Designing a Minibinder Against Universal Stress Protein YxiE from Ciona

The site considered here sets a mixed chemical problem. A strand of the target offers backbone groups that can pair with a strand from a partner, and around it lie oily side chains, a tryptophan, histidines and several positive charges. A binder has to cover the oily parts, give the polar groups hydrogen-bonding partners and avoid placing like charges together. The target is the universal stress protein YxiE from Ciona, and the sequence used may be one domain of it. No binding was measured for this document: every structure and every effect described is a computed prediction.

Target sequence: MKVFIAVDNSTIAEKAFEWYFTNIHKEGNEVIIGHAAEPPHLPTYVFLAGEVAYPVEEMKAEAAKAKAKIHELKKKFTNMMANHKDVSYKLDFHVNDLSPGEAVVKMADKEKCDIIITGSRGLGVVRRTILGSVSGYIVHHARVPVLVCHK

The binder is a minibinder of 80 residues, and its starting sequence served as the first template.

Starting binder sequence: MSKKFTVILEKYYKKKEGDLWRYIFIFTLEPSGEPPPPLNSPDTTYLVLPAYEPEDLSEEEIREKALEEIKKFLKEKLIN

Folding the sequences together gives this model.
């Protein structure tokens, strides 16, 4: 079976990742560890004293932050994979124009995954819902089974 | 080394999508020997199964479909 594990830098994503390997994973599964970052918040035109300034340096800084976050996240999950021998896997990390939930569903469909593994995003007691905004999108739009994991 | 799970259908949603009805079945999924956490607990693991039908099923038919989908999933994806 081909498995898409949707991850971010949260402890919930780490627990969902490890829960999959403890309880679901079997030999012959192909694992895609996926992340879709939102694009940097892009400033519009800035009007300063009758002049229009294009905020190139701010855009560069935000792009660099986004790239650095993706790099650290790749490193984190690569290190976590050291605990799971003989697993066929790849990392699929992007910045794109889609919301994270949309991106996860499209990435899983593009890779023809059989299941999506995601964390719940820590729903909070007050809401009494089982899903965060990203997980909620995935659940309602995915065309394959979805595992919403906790510890 | 087979893994065993306790599954309980917690709720379902339905929505018409074009000519088909999309059903979304939400099951609690617990490894064997563990009691399910309280309802809406942040510790609960959920298995969500989508299904498509041309017709708007009755409640009894919906429950039968949910059972069919979970049996198929457990047999094809988790047990084998």
């Amino acid at each position: 079976m081909k498995v898409f594990i949707a991850v971010d830098n949260s402890t919930i994503a780490e627990k969902a990742f490890e829960w999959y390997f403890t309880n679901i994973h079997k030999e012959g599964n192909e694992v895609i560890i996926g992340h879709a970052a939102e694009p940097p918040h892009l400033p519009t035109y800035v009007f300063l004293a009758g002049e229009v300034a294009y905020p190139v340096e701010e855009m560069k800084a935000e792009a660099a932050k986004a790239k650095a976050k993706i790099h650290e996240l790749k490193k984190k999950f690569t290190n976590m994979m050291a605990n799971h021998k003989d697993v066929s896997y790849k990392l699929d990390f992007h910045v794109n124009d889609l919301s994270p939930g949309e991106a996860v569903v499209k990435m899983a469909d593009k890779e023809k995954c059989d299941i999506i593994i995601t964390g719940s995003r820590g729903l909070g007691v007050v809401r009494r819902t089982i899903l965060g905004s990203v997980s909620g999108y995935i659940v309602h739009h995915a065309r394959v089974p979805v595992l919403v994991c906790h510890k | 080394m087979s893994k065993k799970f306790t599954v309980i259908l917690e709720k379902y949603y339905k929505k018409k999508e074009g000519d088909l009805w999309r059903y979304i079945f939400i099951f609690t999924l617990e490894p064997s020997g563990e009691p399910p956490p309280p309802l809406n607990s942040p510790d609960t693991t959920y298995l969500v199964l989508p299904a498509y039908e041309p017709e708007d099923l009755s409640e009894e038919e919906i429950r039968e479909k949910a059972l069919e989908e979970i049996k198929k999933f457990l047999k094809e994806k988790l047990i084998n």

In the starting model, the binder's third strand ran beside the target strand from Val146 to His150. Binder Tyr46 and Val48 made backbone hydrogen bonds with target Val148 and Val146, while binder Leu47 packed on target Leu147. On the second strand, the side chain of binder Arg22 hydrogen-bonded to the target backbone from Val139 to Ala142, at the end of a helix. The binder's helix added Phe73 against target Ile115 and Pro145, and Lys77 in a salt bridge with target Asp114. At the binder's start, Lys3 reached the backbone of target Thr22.

The first variant combined F5D, R22H, L47I and Y52R, and was predicted to be deleterious, so the template stayed as it was. Binder Phe5 had packed on target Ile24, and Asp5 made no lasting contact. His22 lost all of Arg22's hydrogen bonds to the target backbone. Ile47 still packed on target Leu147, while Arg52 sat near target Arg143, a pairing of like charges that probably did not help. The binder also shifted in its modelled position, so the loss cannot be assigned to one replacement.

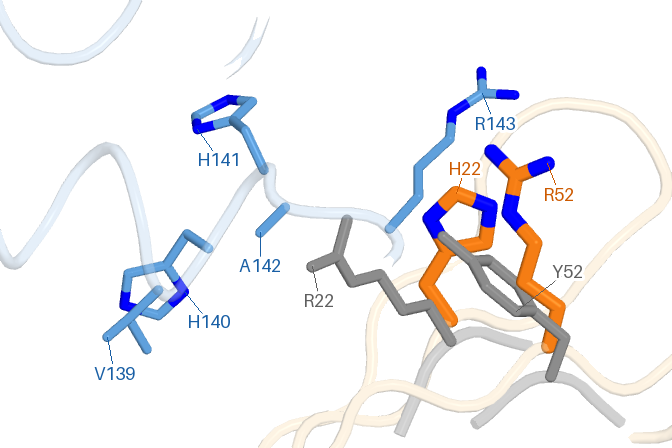
Close-up of R22H and Y52R, with the old side chains in gray, the new ones in orange and the target's residues, including His140, His141 and Arg143, in blue. Each close-up shows one of several predicted models, with close polar atoms joined by dashes; the discussion ignores those that don't recur across predictions.

The next variant carried L29I, L39P, Y52F and K77F. Its predicted effect was positive, and all four replacements entered the template. On the binder's helix, Phe77 gave up Lys77's salt bridge with target Asp114 but packed across target Met1, Asp114, Ile115 and Pro145. Phe52, on the third strand, now packed on target Arg143, which Tyr52 had only grazed. Ile29 touched target Trp19 and Leu147 as lightly as Leu29 had, and residue 39 had no lasting contact before or after. A larger oily surface at 77 may have contributed, but the replacements were not separated.

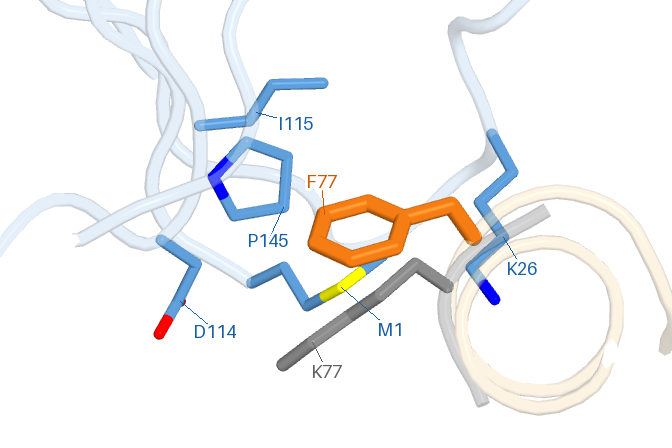
Close-up of K77F beside target Met1, Lys26, Asp114, Ile115 and Pro145.

T44S, a single replacement on the binder's third strand, was predicted to be neutral, and the template was kept. The backbone of Thr44 had hydrogen-bonded to target His150. Ser44 lost that bond and only brushed target Val148 and His150. The contacts alone do not explain why this loss cost nothing in the prediction.

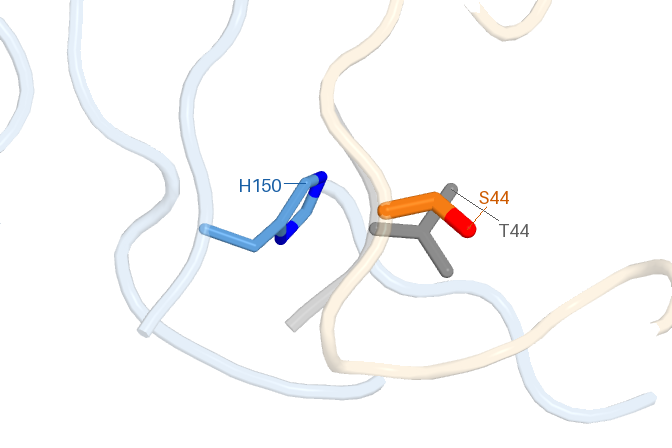
Close-up of T44S beside target His150.

I29F, D43Y, Y46W and V48Y were then tried together, with no clear change in predicted affinity, so none was carried forward. Phe29 packed more fully than Ile29, on target Trp19, Ile24 and Leu147. Tyr43 exchanged Asp43's salt bridge with target Lys151 for a hydrogen bond to target Lys15. Trp46 moved its packing from target Ile130 to His150, and Tyr48 kept packing on target Val139. Both 46 and 48 retained their backbone hydrogen bonds with the target strand. Gains and losses may have offset one another, though the variant cannot show which mattered.

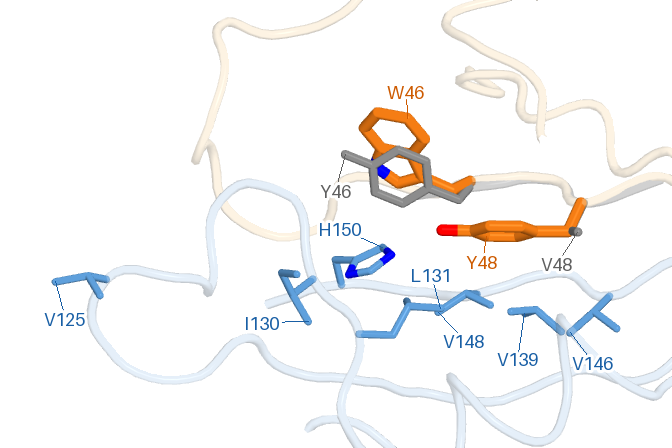
Close-up of V48Y and Y46W, with target Ile130, Val139, Val146, Val148 and His150 among the residues drawn.

The following variant brought together R22Q, N40F, L47K and L78I. It was predicted to diminish binding by a large margin, and the template remained in place. The model did not settle on a trustworthy bound arrangement, so the new side chains' contacts cannot be read. In the template, binder Arg22 held the backbone of target His140 and Ala142, binder Leu47 packed on target Leu147, and binder Leu78, on the helix, packed on target Ile24. Putting a charged lysine where Leu47 had met an oily side chain is a plausible part of the problem, but the four replacements were not tested apart.

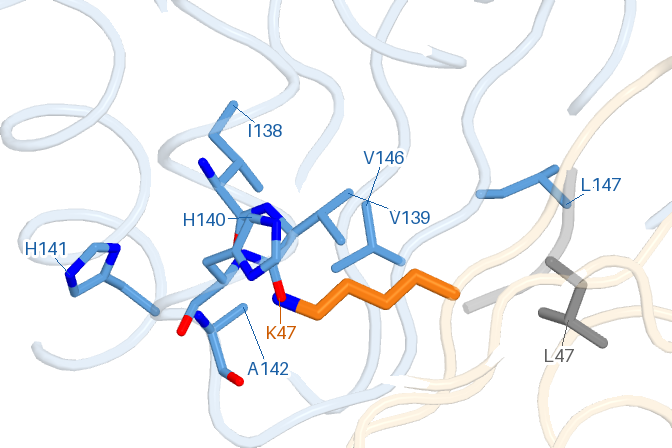
Close-up of L47K, laid onto the earlier design's pose, with target Val146 and Leu147 among the residues drawn.

With R22H, I24Y, V48A and P50H, predicted affinity decreased, and the template did not change. His22 again lost Arg22's backbone hydrogen bonds and came only lightly near target Arg143. Tyr24, on the second strand, kept Ile24's packing on target His140 and added a hydrogen bond to its backbone. Ala48 kept its backbone pairing with target Val146 but no longer packed on that residue's side chain. His50 gained a hydrogen bond to the backbone of target Ala142, yet gave up Pro50's packing on target Val144. The new polar contacts evidently did not make up for the losses, whichever of them weighed most.

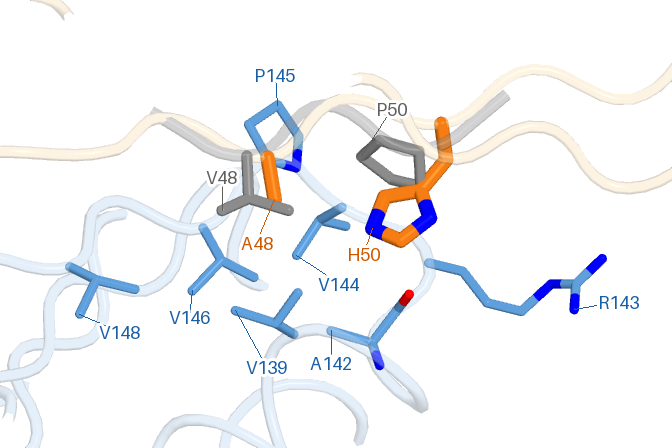
Close-up of P50H and V48A beside target residues including Val139, Ala142, Arg143, Val144 and Val146.

Y13E was tested alone on the binder's first strand and was predicted to be beneficial, so Glu13 joined the template. Tyr13 had packed on target His140; Glu13 hydrogen-bonded to it instead. Binder Arg22 also regained its hydrogen bond to the backbone of target Val139. A likely reason is that an acidic side chain suits a histidine, which can hydrogen-bond and may carry positive charge.

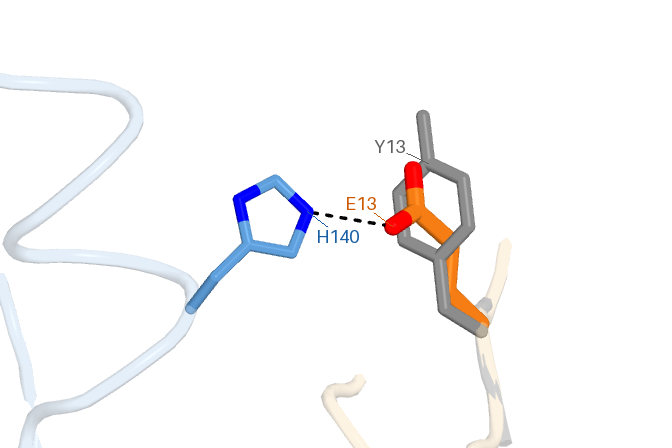
Close-up of Y13E beside target His140.

N40G, Y46K, F52Y and E64K together left predicted affinity about level, and the template was retained. Lys46 lost Tyr46's packing on target Ile130 but kept the backbone hydrogen bond with target Val148. Tyr52 still packed on target Arg143 and added a hydrogen bond to it. Gly40 dropped a slight contact with target Ile130, and residue 64, on the helix, touched nothing steadily in either form. The preserved backbone pairing at 46 may explain some of this tolerance.

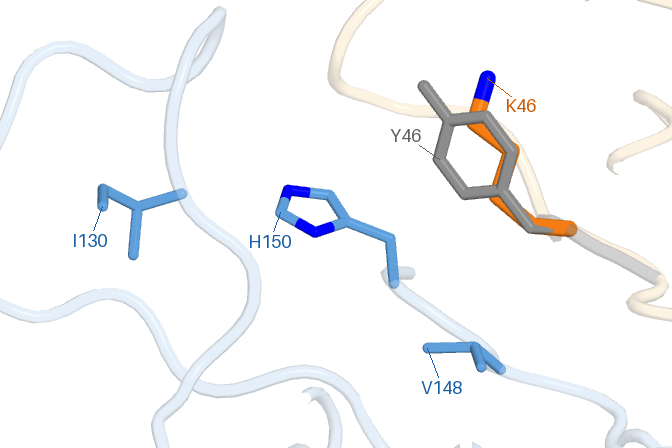
Close-up of Y46K beside target Ile130, Val148 and His150.

For the pair R22K and F77K, the predicted effect was negative, and neither replacement was kept. Lys22 held only the backbone of target His140, where Arg22 had also reached Val139 and Ala142. Lys77 restored the salt bridge with target Asp114 but lost Phe77's packing on target Ile115. Either change could have contributed, and this variant does not divide the loss between them.

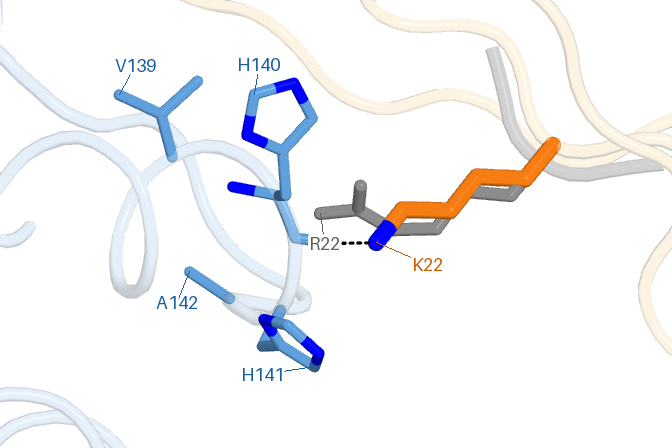
Close-up of R22K beside target Val139, His140, His141 and Ala142.

E30Q and F52H, taken together, were predicted to be neutral, leaving the template unaltered. Binder Glu30, on the second strand, had only skimmed target Lys151, and Gln30 made no steady contact. His52 lost Phe52's packing on target Arg143. That contact therefore seems to have added little, unless another change in the variant hid its loss.

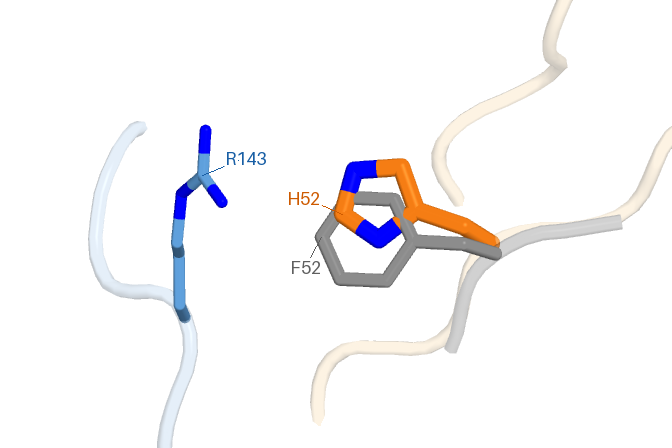
Close-up of F52H beside target Arg143.

K15Q, on the binder's first strand, brought no clear change in predicted affinity and was not carried forward. Neither binder Lys15 nor Gln15 had a steady target contact, which fits the flat result: the replacement removed a charge that was not engaged with the target.

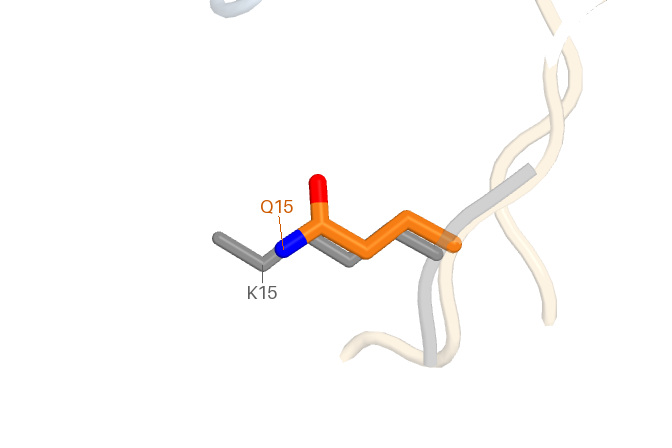
Close-up of K15Q, with no target residue close enough to be drawn.

P42D, in the loop before the third strand, was also predicted to be neutral, so Pro42 stayed. Its backbone hydrogen bond to target His150 disappeared, and Asp42 made only slight contacts with target Leu123 and His150. That bond was apparently not essential, though the contacts do not show what compensated for it.

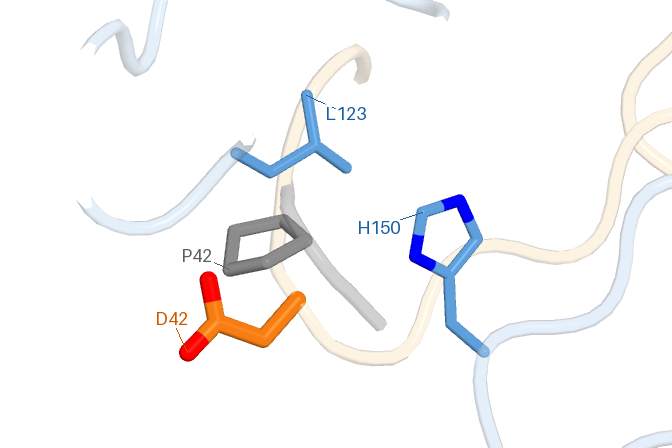
Close-up of P42D beside target Leu123 and His150.

P42H and I79G came next as a pair. The variant was predicted to boost binding, and both replacements became part of the template. Their own contacts thinned: His42 only touched target His150 and Lys151, and Gly79, near the binder's end, lost Ile79's backbone hydrogen bond to target Lys26. Elsewhere, binder Asp43 formed a salt bridge with target Lys15, the backbone of binder Thr44 paired with that of target His150, and binder Ile29 packed on target Trp19. These gains may account for the improvement, but the variant does not show which replacement brought them.

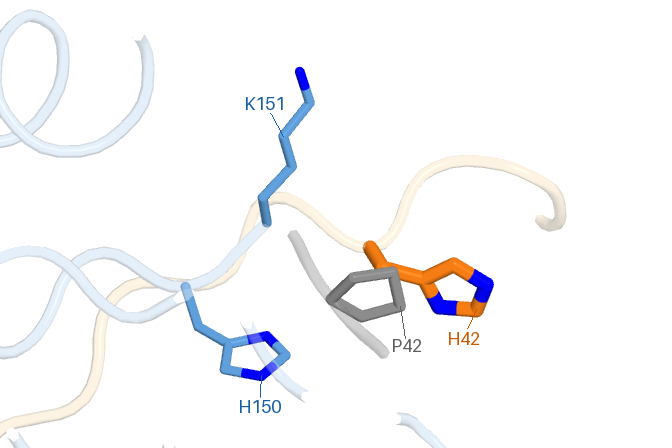
Close-up of P42H beside target His150 and Lys151.

K3V, D43L, V48Y and P50V in combination were predicted to be deleterious, and the template held. Val3 lost Lys3's hydrogen bond to the backbone of target Thr22. Leu43 replaced Asp43's salt bridge with packing on target Lys15, Trp19 and Cys149. Tyr48 packed more widely than Val48 and kept its backbone pairing, while Val50 kept only the target Arg143 part of Pro50's packing. The lost polar contacts and the smaller contact at 50 are possible causes, still entangled with one another.

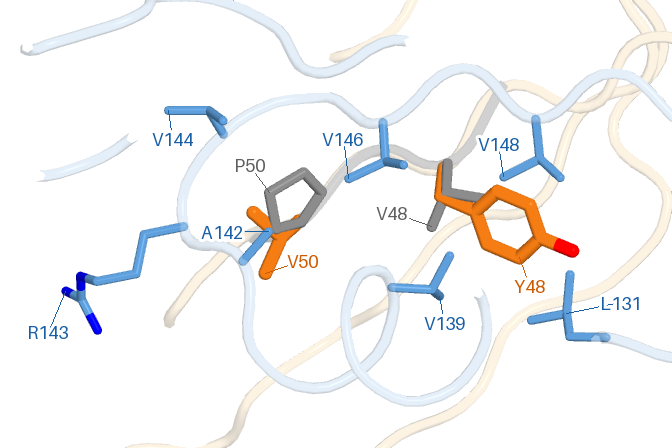
Close-up of V48Y and P50V beside target residues including Leu131, Val139, Arg143, Val144 and Val148.

R22K was then tested by itself, and it was predicted to diminish binding; Arg22 was kept. Lys22 retained a hydrogen bond to the backbone of target His140 but lost those to Val139 and Ala142, along with the packing on target His141. Both side chains are positively charged, so charge alone does not explain the difference. Arginine's larger hydrogen-bonding group probably does.

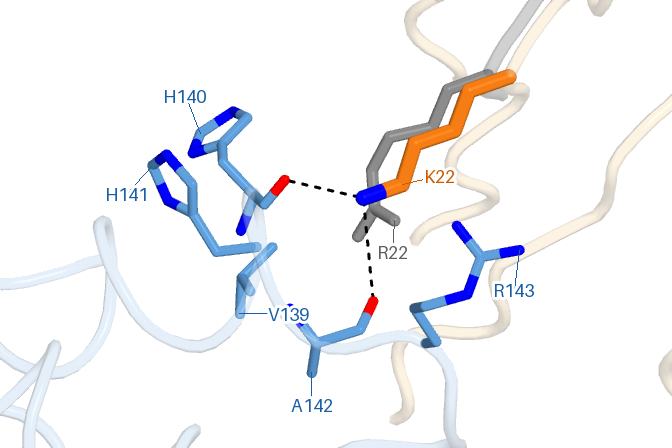
Close-up of R22K beside target Val139, His140, His141, Ala142 and Arg143.

T44G was predicted to be neutral, and Thr44 remained in the template. Gly44 still formed the backbone pairing with target His150. This suggests that the threonine side chain itself contributed little here.

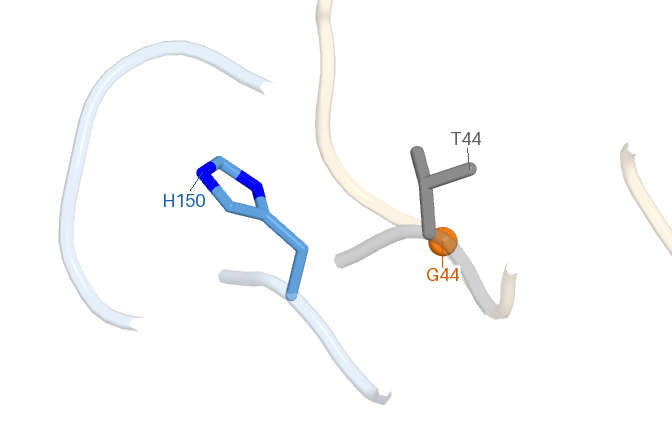
Close-up of T44G beside target His150.

K15Q was tried again, now on the newer template, and was once more predicted to be neutral, so it was not adopted. Residue 15 of the binder again had no steady target contact in either form. Binder Glu17 gained a salt bridge with target Arg143, but this brought no clear predicted benefit.

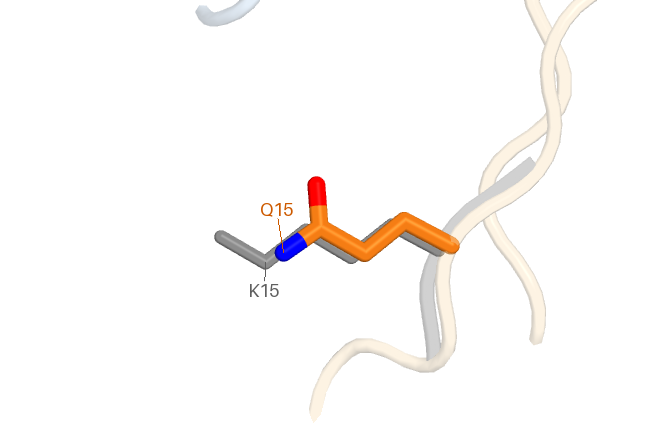
Close-up of K15Q on the newer template, with no target residue close enough to be drawn.

K3E, E13K, R22E and F77Y were combined in another variant, for which predicted affinity decreased greatly; the template was left unchanged. Glu3 lost the hydrogen bond to target Thr22, Lys13 lost the one to target His140, and Glu22 lost all of Arg22's bonds to the target backbone. Tyr77 still packed on target Met1 and Ile115 but no longer on Pro145. Losing so many polar contacts at once probably explains much of the drop, without assigning a share to each replacement.

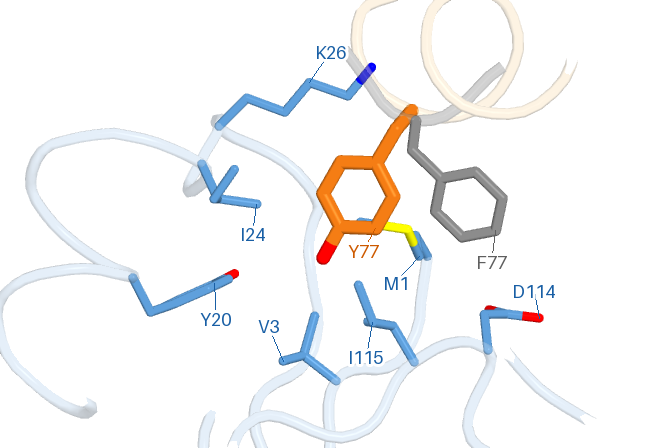
Close-up of F77Y beside target residues including Met1, Ile24, Lys26, Asp114 and Ile115.

The best design overall was therefore the template that carried Y13E, L29I, L39P, P42H, Y52F, K77F and I79G. It was predicted to be far better than the starting design, with a confidently modelled interface. Whether it truly binds is unknown.

Final binder sequence: MSKKFTVILEKYEKKKEGDLWRYIFIFTIEPSGEPPPPPNSHDTTYLVLPAFEPEDLSEEEIREKALEEIKKFLKEFLGN

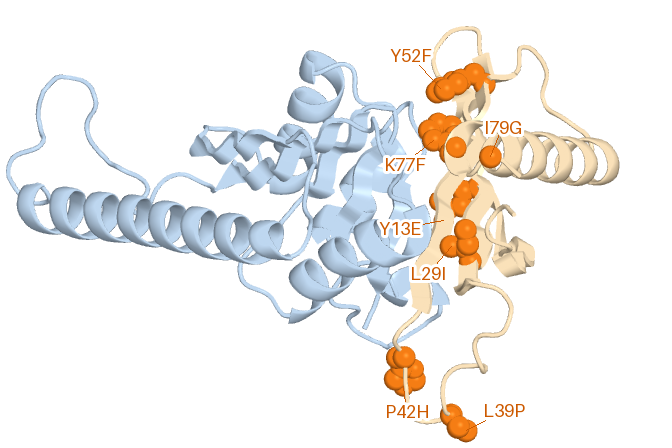
The whole final complex, with the target in pale blue, the binder in pale orange and the side chains that differ from the start shown as orange spheres.

What does this target want from a binder? The predictions favor, above all, arginine at binder position 22, where it can hydrogen-bond to the target backbone between Val139 and Ala142. Lysine was predicted to be worse there even when tested alone, and variants with histidine, glutamine or glutamate also fell, though in company with other replacements. At position 13, they favor glutamate facing target His140 over tyrosine; lysine appeared only in a poor combination.

Along the binder's third strand, the predictions favor keeping the backbone pairing with target Val146, Val148 and His150. Positions 44 and 46 tolerated varied side chains. Leucine at 47 and proline at 50 suit the oily surface around them, and every variant that changed either was predicted to be worse, but never in isolation. Valine at 48 is a reasonable choice, with mixed evidence on tyrosine. On the helix, phenylalanine at 77 looks better than lysine or tyrosine for covering target Met1, Ile115 and Pro145, again only from combined replacements. Lysine at 3, reaching target Thr22, carries the same caution.

What to avoid is losing the hydrogen bonds of Arg22, placing a charge against target Leu147, or bringing another positive group up to target Arg143. Positions 15 and 52 appear more forgiving, and the benefit seen with P42H and I79G remains unassigned between them.